User: The target is a peptidoglycan-binding membrane protein from Actinomycetes, possibly a single domain of it.

Target sequence: MLRRGSEGAEVVELELRLTQVGLYSRKAAGHYDEGVEDAVAAYQWQRGVQVAEHGVYDLVTRERLESETSQP

Starting nanobody, numbered sequentially along the chain: EVQLVESGGGVVQPGGSLRLSCAASGFTVSDAMLYWYRQAAGIERELIASIFRDGGTEYVDSVKGRFTISRDNSENTMYLQMNSLRAEDTGLYYCAASLFLDGRYYKYWGQGTLVTVSS

Predicted complex (target, then binder):
């Protein structure tokens, strides 16, 4: 689970996968900031992902995003 | 109460320009992620442009270079400048906003404004 304030390689991977689906065009800096939060929420809305907290990269969201993207 | 009201739609010839407005009330536009969607007849509503809370923008390829999303905090309004309009841009245009309220995330929609690109 990643959320606002998370950092590191998993956040970089998330940013790159969001880029692949066209919801994120910023440099993948490995910081789960407001922009990453907005992009994750937009993804959840666009795909109809049922989540407890929008803008939080939970297991359900990760499974869905990984299913339609390539490991960067 | 959160409300979004679109305006500026109309009939325009191919190659023409329109500027859509989305007036917000009940929240400050800089506190939300803001979006433009469009829906052509028989097609699912598609996201075409977004502006993040920090001012960063994203566009789908079909509108990149022709459309510009922006916001004006003093007027509490979001805009979509549409240039070089094509027949395939015809549709109902919606603004939307995503907000965190009381630790929850909400999405709100306007009613839509019609854009017709026709000779």
């Amino acid at each position: 689970m990643l959320r606002r304030g998370s950092e590191g390689a998993e956040v970089v991977e998330l940013e790159l996968r969001l880029t692949q689906v066209g919801l994120y065009s910023r440099k993948a800096a490995g910081h789960y900031d407001e922009g990453v939060e907005d992009a994750v929420a937009a993804y959840q809305w666009q795909r109809g992902v049922q989540v407890a907290e929008h803008g939080v990269y939970d297991l359900v969201t990760r499974e869905r995003l990984e299913s339609e993207t390539s490991q960067p | 109460e959160v409300q979004l009201v679109e305006s500026g739609g109309g009939v325009v010839q191919p190659g023409g320009s329109l500027r859509l407005s989305c007036a917000a009330s009940g929240f400050t536009v800089s506190d939300a992620m803001l979006y433009w969607y469009r829906q052509a007849a028989g097609i699912e509503r598609e996201l075409i442009a977004s502006i993040f809370r920090d001012g960063g923008t994203e566009y789908v390829d079909s509108v990149k270079g022709r459309f510009t999303i922006s916001r004006d905090n003093s007027e509490n309004t979001m805009y979509l400048q549409m240039n070089s309009l094509r027949a395939e841009d015809t549709g109902l245009y919606y603004c939307a906003a995503s907000l965190f309220l009381d630790g929850r995330y909400y999405k709100y929609w306007g009613q839509g404004t019609l854009v017709t690109v026709s000779s």

Advisor: All structures and outcomes here are computed predictions, not measurements.

User: What does Y35F + F52D do to the nanobody?

Advisor: Predicted binding is reduced. In the starting binder, Tyr35 of CDR1 rests on target Ala42, and Phe52 of CDR2 covers Gly35, Asp38 and Ala39 on the same target helix. The variant has no reliable placement. A carboxylate near target Asp38 may be repelled, though the lost tyrosine hydroxyl could also matter. The starting design remains the parent sequence.

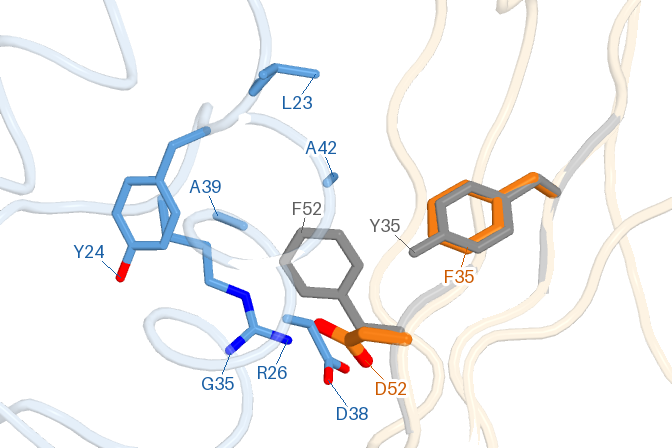
Y35F + F52D overlaid on the parent pose near target Asp38, Ala39 and Ala42, with old side chains gray, new ones orange and target residues blue. Each close-up shows one of several predicted models, with close polar atoms joined by dashes; some don't hold up in repeat predictions, and the text doesn't count them.

User: What about F100L + Y105D in CDR3?

Advisor: This pair is predicted to strengthen binding greatly, and it becomes the parent sequence. Phe100 only grazes target Glu37 and His54, whereas Leu100 packs against both. Asp105 keeps the tyrosine's contact with target His54 but gives up Ala41 and Trp45.

Binder Gly103 gains a backbone-to-backbone hydrogen bond with target His54, suggesting that smaller side chains let the loop settle closer. Meanwhile, binder Phe52 trades target Gly35 for Ala42, and binder Arg53 loses its salt bridge to target Glu34. Neither edit can be credited alone.

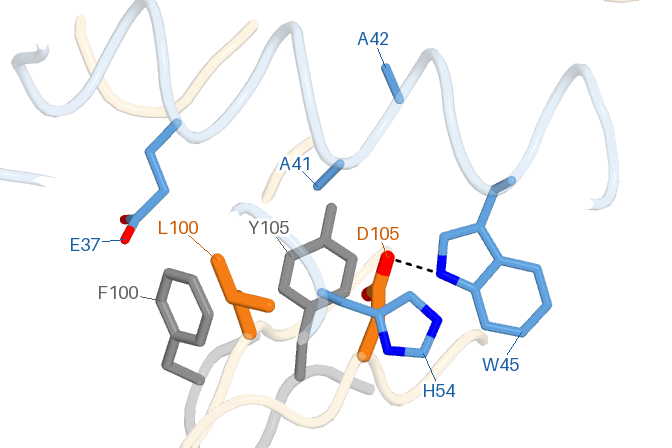
F100L + Y105D beside target Glu37, Ala41, Trp45 and His54.

User: How does T57S + K107W fare?

Advisor: It is predicted to be very damaging and is dropped. Thr57 in CDR2 hardly reaches target Ser25, while Lys107 in CDR3 lies against target Trp45. A rigid indole may fit there less easily than a flexible lysine, but the variant's pose is uncertain and the two effects cannot be separated.

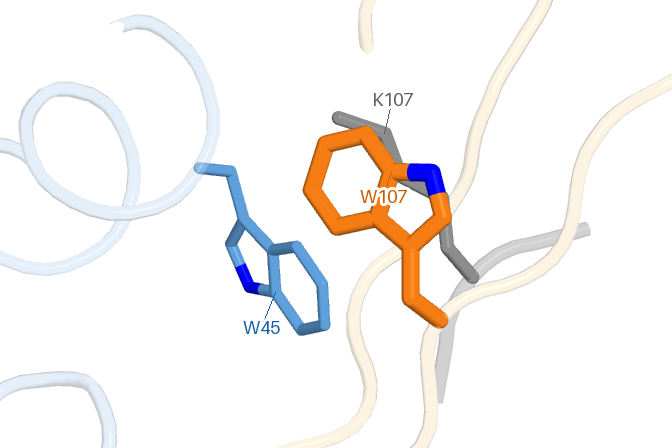
K107W beside target Trp45.

User: And Y35R alone?

Advisor: Predicted binding is sharply reduced, so Tyr35 stays. Its ring packs on target Ala42, and with arginine no dependable pose emerges. The small nonpolar alanine probably offers little compensation for burying a charge.

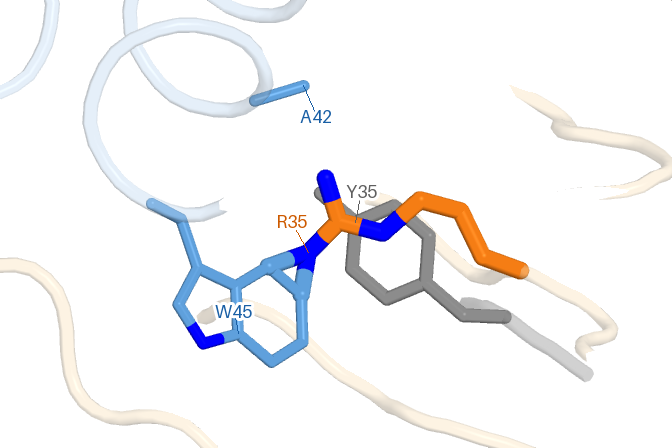
Y35R near target Ala42 and Trp45.

User: What happens with G56Q in CDR2?

Advisor: It is predicted to weaken binding considerably. Gly56 barely meets target Arg26, while glutamine packs against it and forms a hydrogen bond, so the contacts do not explain the loss. The loop may need a backbone shape that glycine adopts more readily. The parent sequence stands.

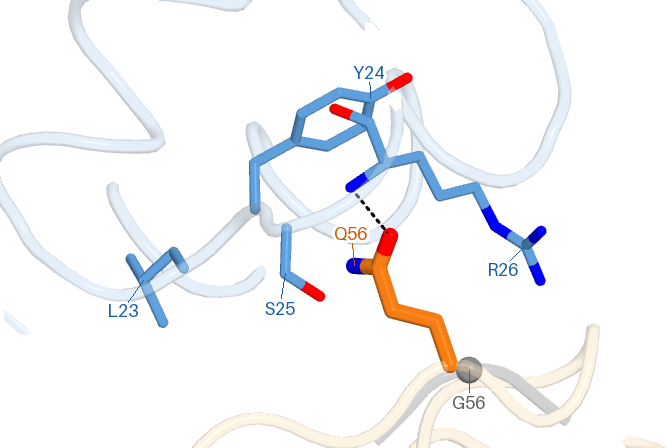
G56Q beside the target loop from Leu23 to Arg26.

User: What is the effect of L100H + G103Y?

Advisor: The pair is predicted to diminish binding greatly and is not kept. In the parent sequence, Leu100 touches target Glu37 and His54, and Gly103 pairs with the backbone of that histidine. The variant cannot be placed with confidence. Tyrosine might distort the CDR3 turn, or the more polar histidine might replace leucine poorly.

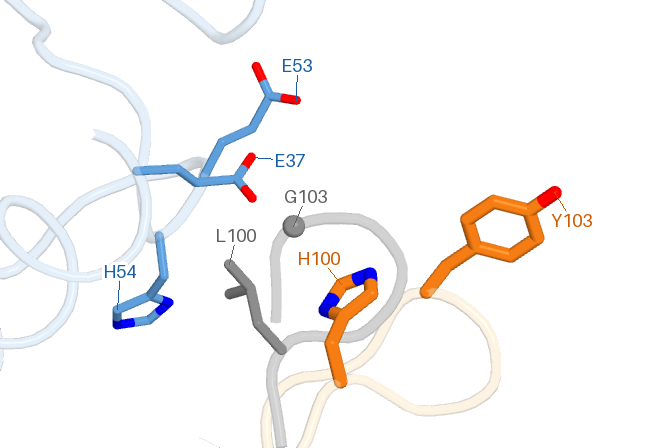
L100H + G103Y overlaid on the parent pose near target Glu37, Glu53 and His54.

User: How about M33D in CDR1?

Advisor: This edit is predicted to be highly damaging, so it is discarded. Met33 lies across target Asp38 and Ala41, and the variant finds no convincing pose. Aspartate likely removes nonpolar packing while bringing a negative charge up to an acidic patch.

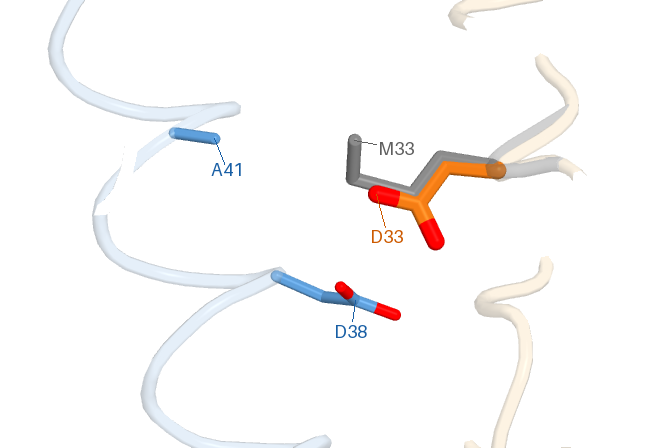
M33D overlaid on the parent pose beside target Asp38 and Ala41.

User: What does Y35I + F52K do?

Advisor: Predicted binding is much reduced, and the parent sequence is retained. Both binder rings touch target Ala42, and Phe52 also covers target Asp38 and Ala39. Lysine could in principle pair with that aspartate, yet no reliable complex results. Broad rings may be better at covering the helix's small side chains.

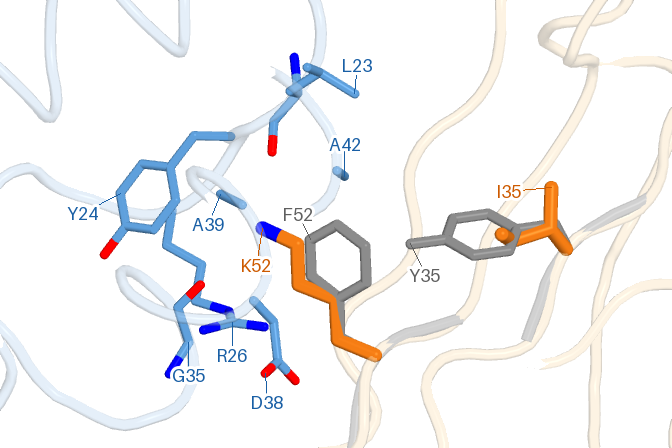
Y35I + F52K overlaid on the parent pose near target Asp38, Ala39 and Ala42.

User: And F52I + T57R?

Advisor: These edits are predicted to weaken binding severely, and neither is kept. Isoleucine is hydrophobic but lacks the flat face that Phe52 presents to the target helix. Arginine adds bulk and charge where Thr57 only brushes target Ser25. With the pose unresolved, either could be responsible.

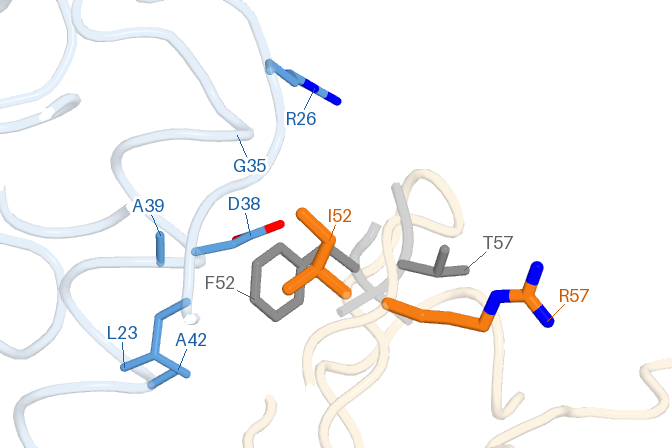
F52I + T57R with target Leu23, Arg26, Asp38, Ala39 and Ala42.

User: What comes of G56L?

Advisor: Leucine is predicted to diminish binding markedly, so Gly56 remains. The glycine's faint contact with target Arg26 gives way to an uncertain pose. Since polar glutamine and nonpolar leucine both do badly, the position probably needs glycine's small size or backbone freedom.

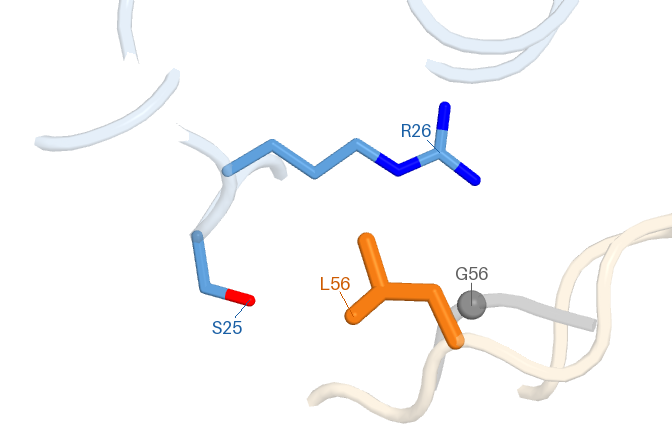
G56L beside target Ser25 and Arg26.

User: What about D31K + R104E?

Advisor: Predicted binding is improved, and this variant becomes the parent sequence. Position 31 in CDR1 has no steady target contact with either side chain, and position 104 in CDR3 only skims target His54 before and after. Direct contacts do not account for the gain. The charge reversals may act through longer-range electrostatics or loop shape.

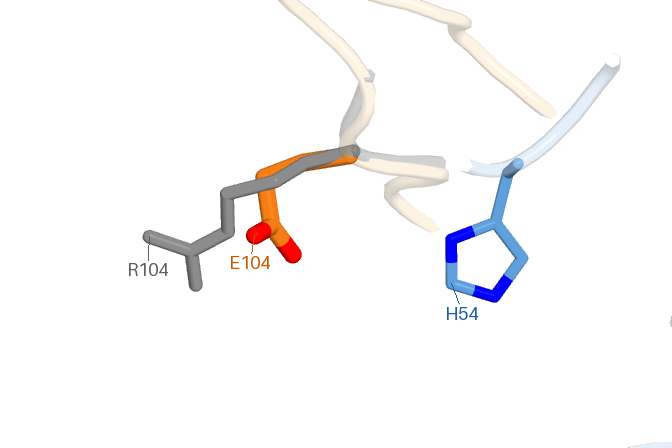
R104E beside target His54.

User: How does F52M fare?

Advisor: It is predicted to be strongly damaging, and Phe52 is retained. The ring packs on target Asp38, Ala39 and Ala42, whereas methionine yields no trustworthy placement. This edit isolates position 52 and suggests that hydrophobicity is not enough without the ring's shape and rigidity.

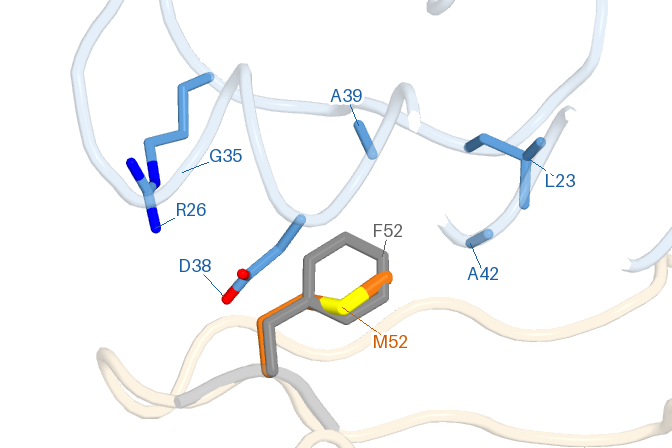
F52M near target Gly35, Asp38, Ala39 and Ala42.

User: What happens with D54Y + D105T?

Advisor: Predicted binding is greatly reduced, so both aspartates stay. Asp54 in CDR2 forms a salt bridge with target Arg26, and Asp105 in CDR3 leans on target His54. The variant has no well-defined pose. Losing the salt bridge is a plausible cause, though the threonine may contribute.

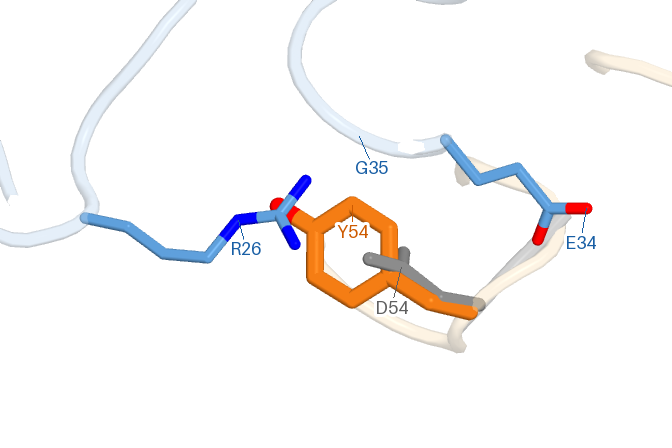
D54Y overlaid on the parent pose near target Arg26, Glu34 and Gly35.

User: And D105Y + K107W?

Advisor: Together they are predicted to weaken binding substantially, and they are dropped. Where Asp105 touches target His54, Tyr105 also reaches target Ala41 and Gly55 and hydrogen bonds to Glu37, Asp38 and Trp45. Trp107 keeps the lysine's contact with target Trp45 and adds Ala42.

However, the pose shifts: binder Met33 loses target Ala41, and binder Tyr35 loses target Ala42 and Trp45. The large rings seem to gain their contacts at the expense of CDR1 packing.

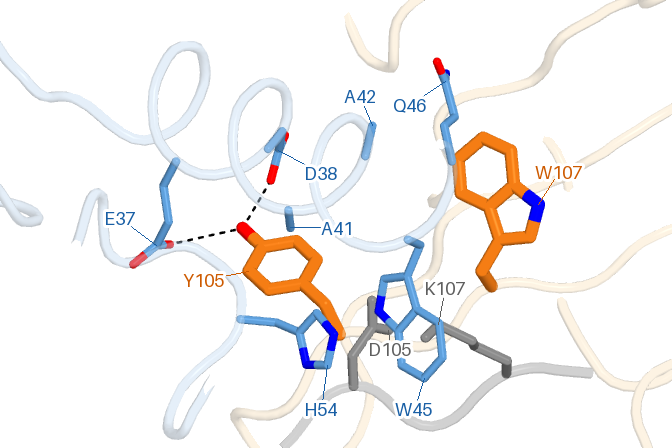
D105Y + K107W among target Glu37, Asp38, Ala41, Ala42, Trp45 and His54.

User: What is the effect of M33I?

Advisor: It is predicted to boost binding greatly and joins the parent sequence. Met33 touches target Asp38 and Ala41, while Ile33 keeps only Asp38. Binder Ala96 gains packing on target Trp45, while binder Phe52 and Leu100 lose target Ala42 and His54, respectively. These contacts do not readily explain so large a gain. A compact, branched side chain may seat better against the helix.

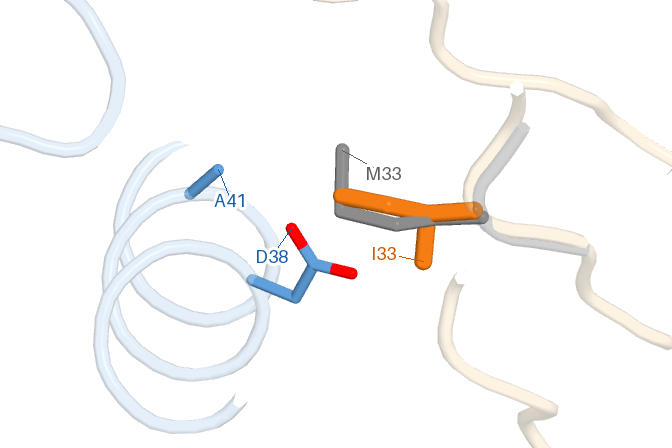
M33I beside target Asp38 and Ala41.

User: How about R53K + E104D?

Advisor: This variant is predicted to be very damaging and is set aside. Arg53 in CDR2 forms salt bridges with target Glu37 and Asp38, despite lying near target Arg4. Lysine keeps only the Asp38 bridge, and Asp104 loses the glutamate's light touch on target His54.

Binder Asp105 gains a hydrogen bond to that histidine's backbone, but binder Tyr35 and Ala96 leave target Trp45, and binder Leu100 leaves target Glu37. Arginine's broad guanidinium probably spans neighboring acids better than lysine can, although its role is not isolated.

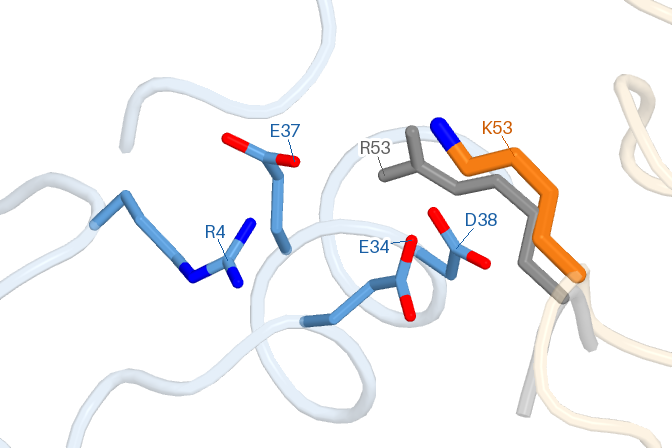
R53K with target Arg4, Glu34, Glu37 and Asp38.

User: What does R53N + L100E do?

Advisor: Predicted binding is steeply reduced, leaving the parent sequence as it is. Asparagine cannot make the salt bridges of binder Arg53, and glutamate puts a negative charge where Leu100 packs on target Glu37 and Ala41. No credible pose emerges. Both edits plausibly worsen the match to the acidic helix.

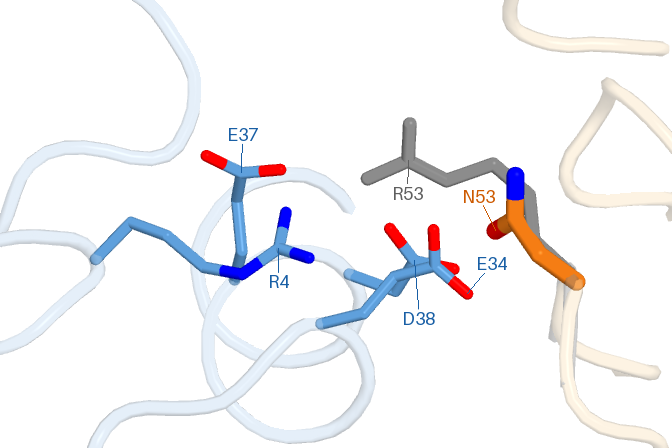
R53N overlaid on the parent pose near target Arg4, Glu34, Glu37 and Asp38.

User: Which design is best overall?

Advisor: The best carries D31K + M33I + F100L + R104E + Y105D, with a confidently modelled interface and predicted binding greatly improved over the start.

Its sequence: EVQLVESGGGVVQPGGSLRLSCAASGFTVSKAILYWYRQAAGIERELIASIFRDGGTEYVDSVKGRFTISRDNSENTMYLQMNSLRAEDTGLYYCAASLLLDGEDYKYWGQGTLVTVSS

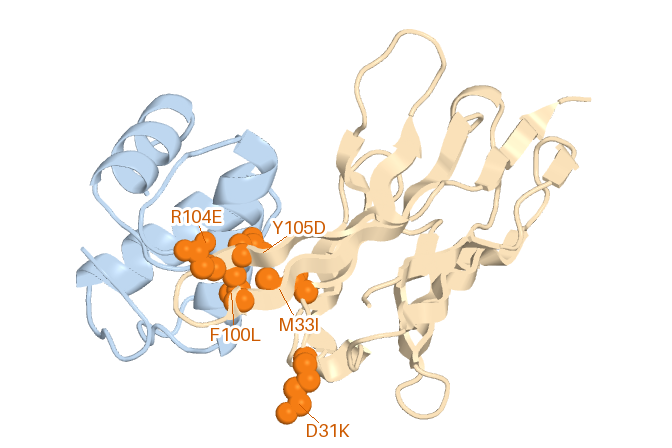
The whole final complex, with the target pale blue, the binder pale orange and side chains that differ from the start as orange spheres.

User: What does this target want from a binder?

Advisor: The predictions favor closely fitted packing along the target helix from Glu34 to Gln46. On the binder, that means aromatic rings at Tyr35 and Phe52 and compact aliphatic side chains at Ile33 and Leu100. Target Trp45 is surrounded by binder Tyr35, Ala96, Ser98, Lys107 and framework Trp109.

Around this core they favor matched polar partners: binder Arg53 for target Glu37 and Asp38, and binder Asp54 for target Arg26. Binder Glu58, which no variant tests, hydrogen bonds to target Ser25. Small residues appear to suit the loops, with Gly56 in CDR2 and with Gly103 and Asp105 in CDR3 beside target His54.

The evidence is clearest at binder positions 33, 35, 52 and 56, where single edits isolate the effect. There the predictions argue against an acid at 33, arginine at 35, losing the ring at 52 and adding bulk at 56. Paired edits also caution against giving up salt bridges, or adding large CDR3 rings whose new contacts may displace existing packing.